Binding a Rubrerythrin Diiron-Binding Domain with a Helical Minibinder

The target was a rubrerythrin diiron-binding domain-containing protein from a Gemmatimonadota bacterium, possibly represented here by a single domain. Its site was a largely helical surface, where leucines and methionines lay alongside histidines and a run of lysine and arginine side chains. The binder was an 82-residue minibinder with two helices joined by a short loop. All structures and effects described here came from model predictions, and none was tested experimentally.

Target sequence: MPFVTIREILHKVEGFHEEFGTRLQAAEKTATNSEAKMVLGFLGNHQRELAGLLATMDKESPETISTLNEWVQFDTEVEDPREFLRGFSVESDWSSREVVEAANKLDVCLFCLYKGLAKGSSTPKAQRLFARLARMEMDHQKARQTNQGYY

Starting binder sequence: MKKKKKKKKKLEKKKLKLIELKEQLKSLFVRAIKYLIFEFLDGDSEKNEKAYQKAKKRYEKAIKEVIKIRAEIEELEKEIKQ

Predicted starting complex, target first:
Amino acid sequence: MPFVTIREILHKVEGFHEEFGTRLQAAEKTATNSEAKMVLGFLGNHQRELAGLLATMDKESPETISTLNEWVQFDTEVEDPREFLRGFSVESDWSSREVVEAANKLDVCLFCLYKGLAKGSSTPKAQRLFARLARMEMDHQKARQTNQGYY
Amino acid sequence: MKKKKKKKKKLEKKKLKLIELKEQLKSLFVRAIKYLIFEFLDGDSEKNEKAYQKAKKRYEKAIKEVIKIRAEIEELEKEIKQ
């Protein structure tokens, strides 16, 4: 489809974060490396909290509801992030480095999704929303890289 | 015997502190995202950006503290095992 609402896109993103968080929590339970186990826990909690926050956007002010009902041209360059979870797996003997690298690949996909949606948005408010979501992904990736050396 | 009991009490105190820090991380993360996304949708302001940056900085500092106390816990566990 060439056009979707911002609401529909954010529901897909919510679903991605919920599923990603669930997989990370399952991987945490089986992880044998103590540093990897801690990283999986942090990432899993992070994903579940973000999914919860996105779920509450549907209950926002009339101005928020108006923004969520805007149409965005869904470019073929923008991938549905839930597709990347089909290939995502964590081996029980992975190091924290391997966990972070796998998670960063998904973060890159989300970053590209948000950048494309900003380009496809017709209003400054929608463009800034997606730019801020893209910035959120970059800030989280940077924080993970900064703390990796303590393992 | 008294030394080992004191180390076990210290270990438990640090484990409780780790639990507290993890809850603080959740709160700081939620606060940062609310300023970035929800307050933006109601109005764009320099105040919201400053609040986001403050929350993000505190979140990053708390992560470093969690890493530090986890390392202290591991060291204490090794000492008790001996």
């Amino acid at each position: 489809m060439p056009f979707v609402t911002i609401r529909e896109i954010l529901h897909k993103v919510e679903g991605f974060h919920e599923e990603f968080g669930t997989r990370l929590q399952a991987a945490e339970k089986t992880a044998t490396n103590s540093e990897a186990k801690m990283v999986l826990g942090f990432l899993g909690n992070h994903q579940r909290e973000l999914a919860g926050l996105l779920a509450t956007m549907d209950k926002e002010s009339p101005e928020t509801i108006s923004t969520l009902n805007e149409w965005v041209q869904f470019d073929t360059e923008v991938e549905d992030p839930r597709e990347f979870l089909r290939g995502f797996s964590v081996e029980s003997d992975w190091s924290s480095r391997e966990v972070v690298e796998a998670a960063n690949k998904l973060d890159v996909c989300l970053f590209c999704l948000y950048k494309g949606l900003a380009k496809g948005s017709s209003t400054p408010k929608a463009q800034r929303l997606f730019a801020r979501l893209a910035r959120m992904e970059m800030d989280h990736q940077k924080a993970r890289q900064t703390n990796q050396g303590y393992y | 015997m008294k030394k080992k009991k004191k180390k076990k009490k210290k270990l438990e105190k640090k484990k409780l502190k780790l639990i507290e820090l993890k809850e603080q991380l959740k709160s700081l993360f939620v606060r940062a995202i609310k300023y970035l996304i929800f307050e933006f949708l109601d109005g764009d302001s320099e105040k919201n950006e400053k609040a986001y940056q403050k929350a993000k900085k505190r979140y990053e500092k708390a992560i470093k503290e969690v890493i530090k106390i986890r390392a202290e816990i591991e060291e204490l566990e090794k000492e008790i095992k001996q």

Each round altered the current lead, meaning the best design so far, and was compared with it. Changes always refer to binder residues.

Round 1. The first variant was Phe40Ile/Glu49Asp/Ile63Asn. Phe40, in the first helix, had rested against target Arg128, Leu129 and Arg132. In the second helix, the binder's Glu49 had formed salt bridges with target Arg132 and Arg135, while Ile63 lay on target Asn147. Relative to the starting design, the variant was predicted to bind better, and it became the current lead. Ile40 met target Lys125, Arg128 and Leu129, whereas Asp49 and Asn63 only grazed target Arg132 and Ala143, respectively. The binder also shifted, bringing its Lys22 onto target Tyr151 and its Lys26 onto target Phe42 and His46 while giving up some hydrophobic contacts. The new seating may explain the gain, but no single change could be credited.

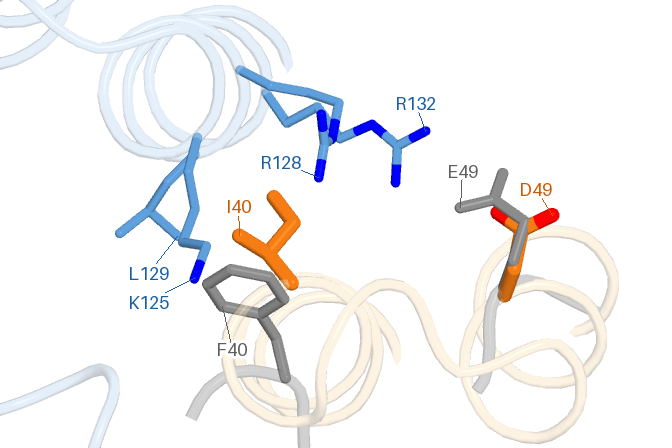
Phe40Ile and Glu49Asp near target Lys125, Arg128, Leu129 and Arg132, with the old binder laid onto the new pose, old side chains gray, new ones orange and target residues blue. Here and below, any dashes link polar atoms that lie close in one sampled model; some don't hold up in repeat predictions, and the text doesn't count them.

Round 2. Leu41Thr altered a residue near the end of the first helix that nestled among target Thr64, Thr67 and Leu68 and made a backbone hydrogen bond to Thr67. The mutant was expected to bind far less avidly than the current lead and was dropped. No reliable binding arrangement emerged for it. Threonine is shorter and more polar than leucine, so it probably could not fill this hydrophobic niche.

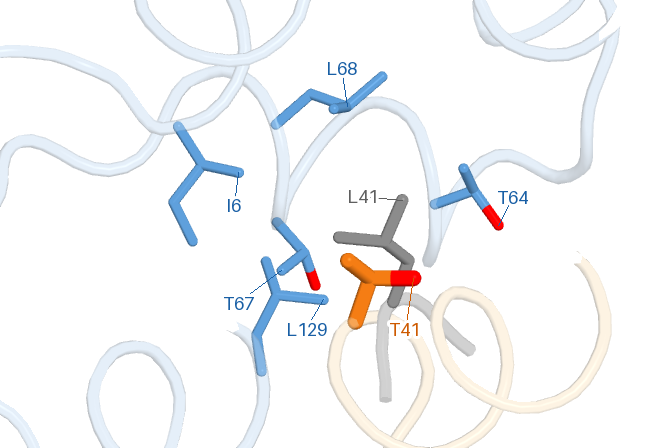
Leu41Thr, with the variant laid onto the earlier pose beside target Ile6, Thr64, Thr67, Leu68 and Leu129.

Round 3. Tyr59Asn replaced a second-helix residue that both leaned on target His140 and hydrogen-bonded to it. Predicted binding was greatly weakened, and the current lead stood. The variant could not be placed on the target with confidence. Asparagine can form hydrogen bonds, but it lacks tyrosine's reach and broad ring, both of which probably mattered against the histidine.

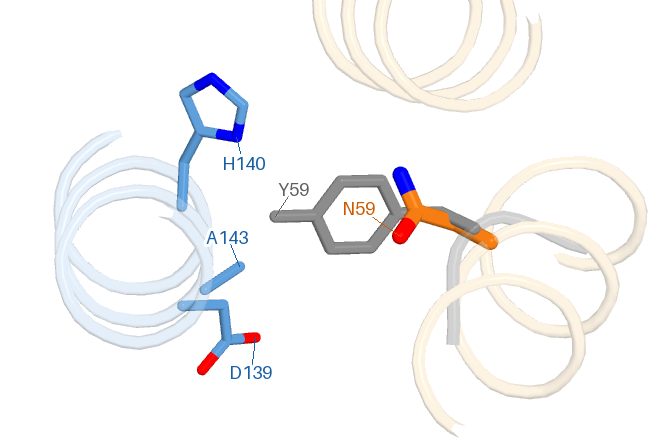
Tyr59Asn, with the variant laid onto the earlier pose near target Asp139, His140 and Ala143.

Round 4. Glu39Thr changed a first-helix residue that formed a salt bridge with target Arg132. For predicted binding, the change was harmful, and it was not kept. Thr39 made only slight contact with the arginine. The missing charge may have contributed, but so may threonine's branching close to the backbone, which suits helices poorly. This substitution alone could not separate the two explanations.

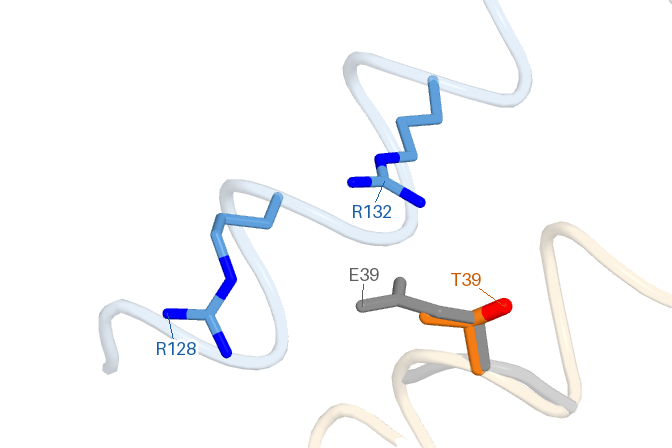
Glu39Thr beside target Arg128 and Arg132.

Round 5. Asn63Ala revisited a second-helix position that only brushed target Ala143. With this change, binding was expected to increase, and the variant became the current lead. Ala63 touched that alanine just as lightly, but the binder's Ile67, a turn further along, now settled against it. Alanine favors helices more than asparagine does and has no polar side chain to bury, so it may have steadied this segment and eased its approach.

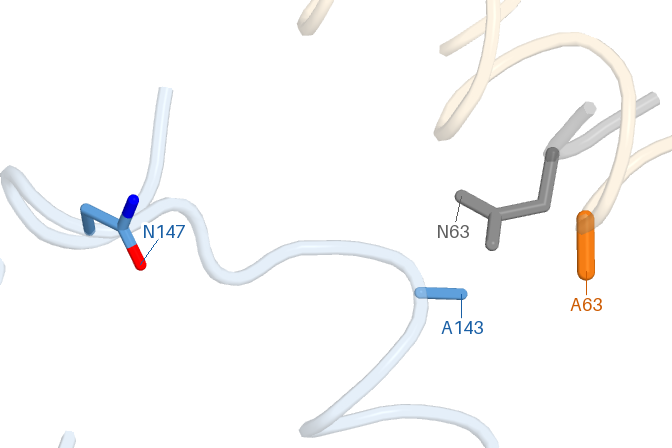
Asn63Ala near target Ala143 and Asn147.

Round 6. Ile40Phe restored the original residue at a position where isoleucine lay against target Lys125, Arg128 and Leu129. Relative to the current lead, the variant was predicted to bind better, and it was carried forward. Phe40 retained target Lys125 and Leu129 and reached Ile6 and Thr67, although the binder's Phe38 lost contact with target Glu60. The larger ring probably filled this hollow more completely. The result also suggested that the first round's gain had not depended on isoleucine, a reminder that a useful combination can include an unhelpful change.

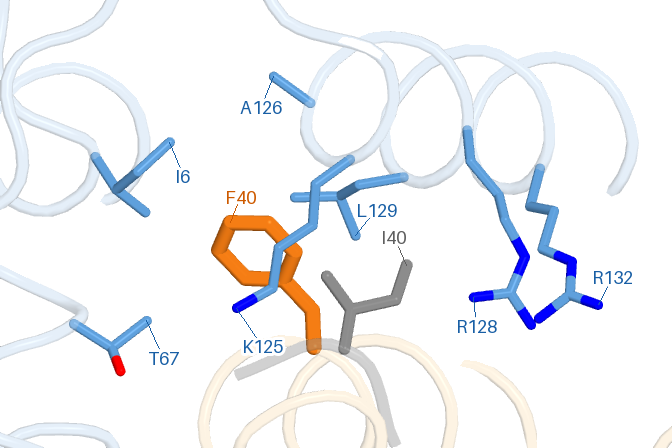
Ile40Phe among target Ile6, Thr67, Lys125, Ala126, Arg128, Leu129 and Arg132.

Round 7. Ser45Gln lengthened a residue in the binder's loop that had no persistent contact with the target. The mutant was predicted to bind much less avidly than the current lead and was rejected. Gln45 skimmed target Arg128, and the binder moved. Its Lys26 left target Phe42, and its Arg70 lost a hydrogen bond to the backbone of target Ala143. Serine often suits tight turns, so replacing it may have disturbed the loop that positions the helices.

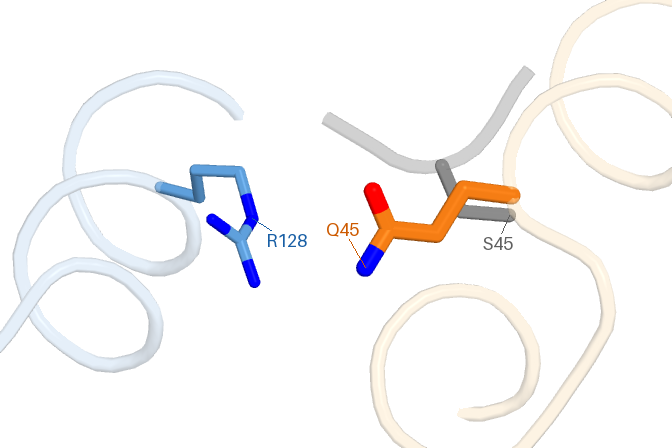
Ser45Gln near target Arg128, with the old binder laid onto the new pose.

Round 8. Glu23Ser/Glu74Ala shortened an acidic residue in each helix. Glu23 had lain against target Phe42, while Glu74 had lightly touched target Asn147 and Gln148. Computed binding was severely weakened, so neither change was retained. The variant had no dependable position on the target. Lost cover over the phenylalanine, or the removal of negative charges from a lysine-rich binder, could have been responsible, but the individual effects were unresolved.

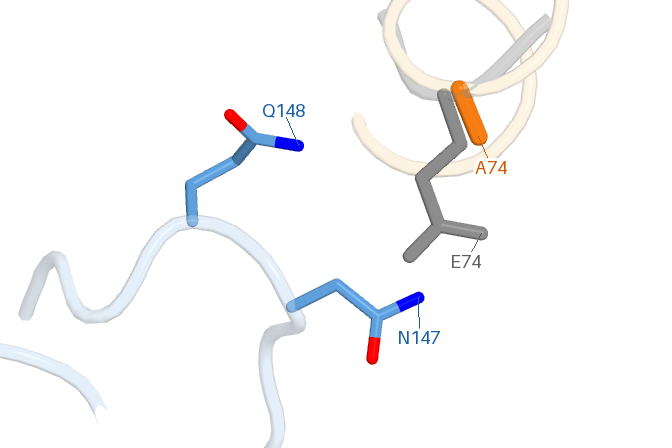
Glu74Ala, with the variant laid onto the earlier pose near target Asn147 and Gln148.

Round 9. Ala32Gln/Phe38Tyr added polar groups to the first helix. Ala32 had sat against target Met136, and Phe38 had made glancing contact with target Leu53, Thr56 and Met57. The pair was detrimental to predicted binding and was set aside. Gln32 still met target Met136, Tyr38 rested on target Met57, and the binder's Lys26 gained a hydrogen bond to target Asn45. However, binder Leu25 left target His140, and binder Tyr59 lost both its contact with target Met136 and its hydrogen bond to the His140 backbone. Glutamine may have crowded this patch, although the tyrosine's contribution could not be excluded.

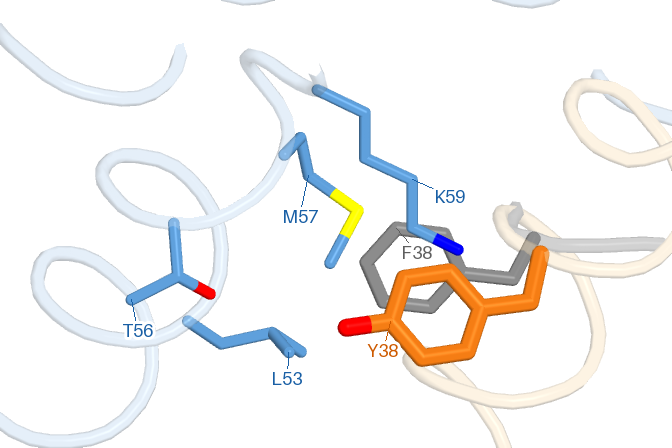
Phe38Tyr near target Leu53, Thr56, Met57 and Lys59.

Round 10. Lys22Met/Asp42Asn removed opposite charges from the first helix. Lys22 had lain along target Tyr150 and Tyr151, while Asp42 had only just reached target Thr64. Binding was expected to rise, and this variant became the current lead. Met22 fitted against target Phe42, Arg144 and Tyr151, while Asn42 lightly touched target Ser61 and Thr64. Binder Ile19 also gained contact with target Met38, as did binder Leu41 with target Thr64. A flexible, uncharged methionine plausibly suited the aromatic surroundings, but the benefit could be assigned only to the pair.

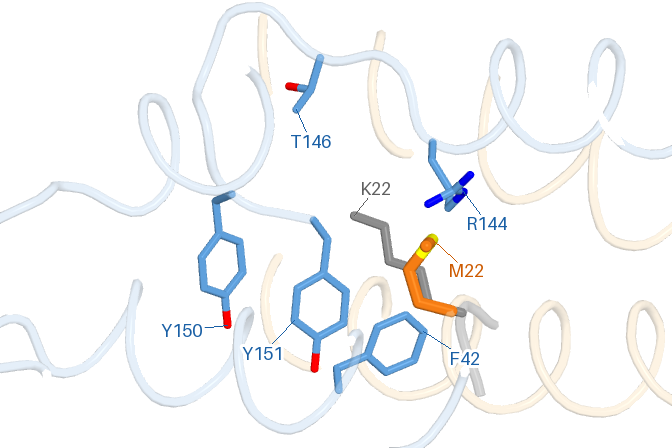
Lys22Met among target Phe42, Arg144, Thr146, Tyr150 and Tyr151.

Round 11. Asn48Ala changed a residue early in the second helix that made no lasting contact with the target. The variant was predicted to bind about as well as the current lead, which remained in place. Ala48 likewise stayed clear of the target. Any extra helix stability apparently mattered little here.

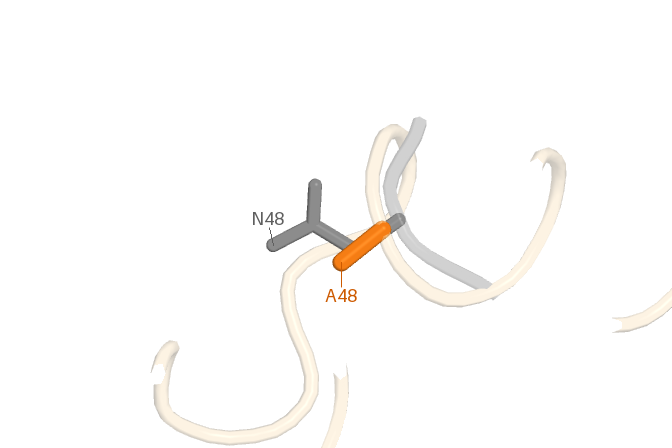
Asn48Ala, with no target residue close enough to be drawn.

Round 12. Met22Phe/Phe29Met exchanged two side chains along the first helix. Met22 had contacted target Phe42, Arg144 and Tyr151, while Phe29 had sat among target His46, Leu50, Met136 and His140. The mutant was expected to bind far less avidly than the current lead and was discarded. Phe22 kept target Phe42 and Arg144 but traded Tyr151 for Ala143 and Asn147. Met29 touched target Met136, Glu137 and His140, leaving His46 and Leu50 behind. Despite some new contacts elsewhere, binder Leu25 and Ile33 lost packing, and the salt bridge between binder Asp49 and target Arg132 disappeared. Methionine may have failed to span the central pocket, or the rigid ring at position 22 may have unsettled the helix.

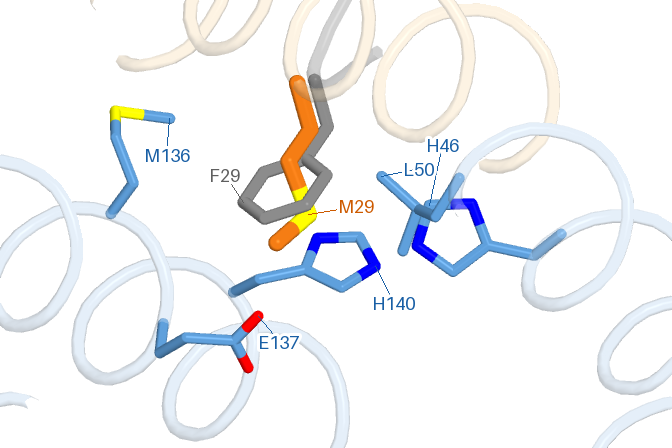
Phe29Met among target His46, Leu50, Met136, Glu137 and His140.

Round 13. Gln53Glu/Ile73Val altered two second-helix residues that had only grazed target Arg132 and Gln148, respectively. Predicted binding was essentially unchanged, and the pair was not adopted. Glu53 formed a salt bridge with target Arg132, Val73 had no regular target contact, and binder Glu74 gained a hydrogen bond to target Thr146. The arginine already had acidic partners in binder Glu39 and Asp49, so another may have added little, unless the valine offset a benefit.

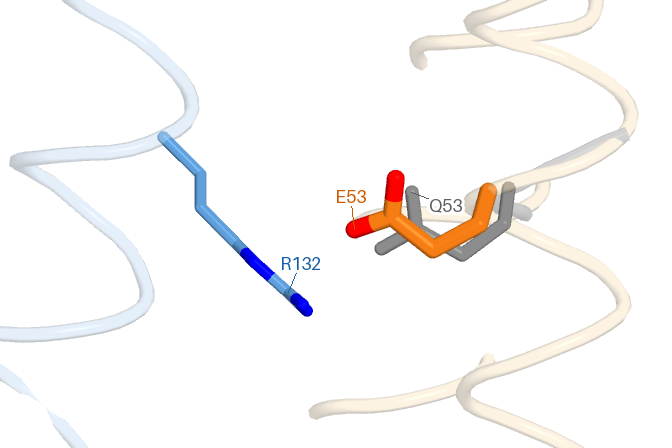
Gln53Glu beside target Arg132.

Round 14. Lys34Arg replaced a first-helix residue that lay across target Leu53 and Met57. For modelled binding, the change was inconsequential, and lysine was retained. Arg34 kept contact with the leucine but not the methionine. Both side chains have a hydrocarbon stem and a charged tip, which probably made them similarly suitable for the edge of a hydrophobic patch.

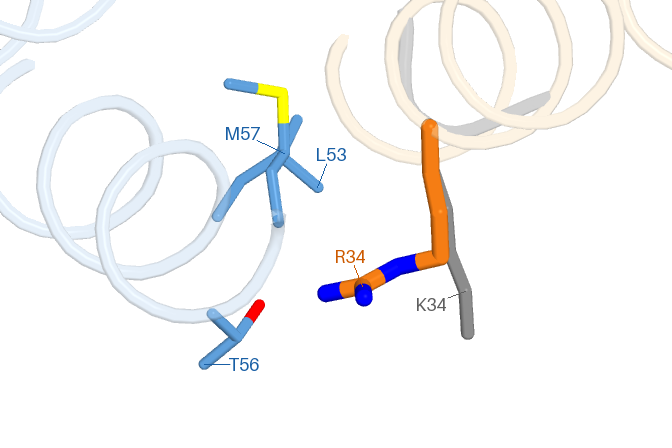
Lys34Arg near target Leu53, Thr56 and Met57.

Round 15. Lys34Arg/Glu39Gly changed both the lysine lying on target Leu53 and Met57 and the glutamate paired with target Arg132. Binding was expected to stay roughly level, and the current lead was kept. Arg34 again met only the leucine, and Gly39 had no sustained target contact. Packing rearranged, with binder Leu36 and Ile37 gaining target Leu129 and Leu133, respectively, while binder Ile33 lost the latter. The salt bridge was therefore apparently dispensable in this design. Threonine's earlier penalty may have reflected its shape or the different lead in which it was tried.

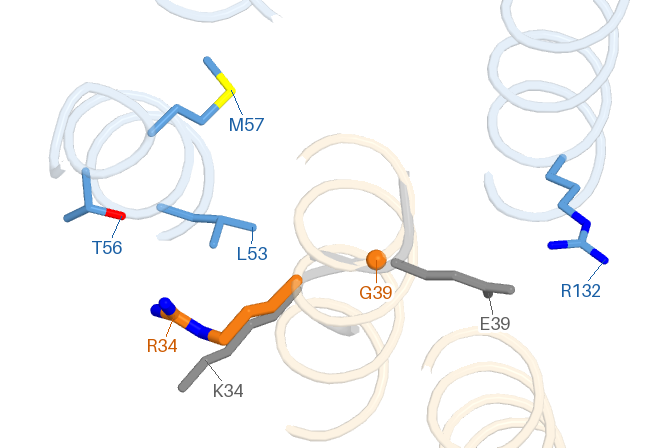
Lys34Arg/Glu39Gly near target Leu53, Thr56, Met57 and Arg132.

Round 16. Ser45Gln was tried again, now with Met22 and Asn42 present, and the loop serine still had no consistent target contact. Relative to the current lead, the variant was predicted to bind worse, though by less than before, and it was not kept. Gln45 brushed target Lys125 and Arg128. Binder Phe38 gained contact with target Met57 and Glu60, while binder Ile67 lost target Ala143. These contacts did not clearly explain the decline, but its recurrence supported a structural role for serine.

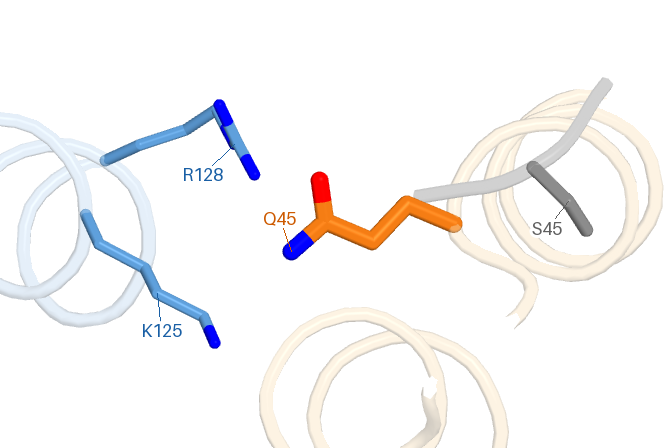
Ser45Gln near target Lys125 and Arg128.

The best design was the one from round 10, which differed from the start by Lys22Met/Asp42Asn/Glu49Asp/Ile63Ala. It was predicted to bind far better than the starting design, with a confidently modelled interface.

Final binder sequence: MKKKKKKKKKLEKKKLKLIELMEQLKSLFVRAIKYLIFEFLNGDSEKNDKAYQKAKKRYEKAAKEVIKIRAEIEELEKEIKQ

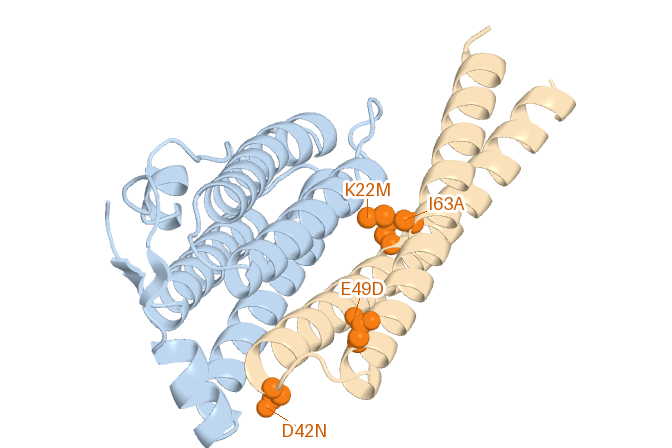
The final complex, with the target pale blue, the binder pale orange and side chains that differ from the start shown as orange spheres.

Overall, the predictions favored a hydrophobic face along the binder's first helix. Its Phe29, Ile33, Leu36 and Ile37 covered the surface around target Leu50, Leu53, Met57, Leu133 and Met136. At the end of that helix, position 40 preferred an aromatic ring against target Ile6 and Leu129, and position 41 preferred leucine against target Thr67 and Leu68. Methionine at position 22, introduced together with Asn42, suited the patch around target Phe42 and Tyr151.

On the second helix, the models favored tyrosine at position 59 against target His140 and a small, helix-forming alanine at position 63. Binder Arg70 hydrogen-bonded to the backbone of target Ala143, Tyr150 and Tyr151. Acidic binder residues 39, 44 and 49 complemented target Arg128 and Arg132, although an additional salt bridge brought no clear predicted gain.

The predictions argued against short polar residues at binder positions 41 and 59, threonine at 39 and glutamine at 45. They also disfavored three paired changes: trimming Glu23 and Glu74, adding polar groups at 32 and 38, and exchanging Met22 with Phe29.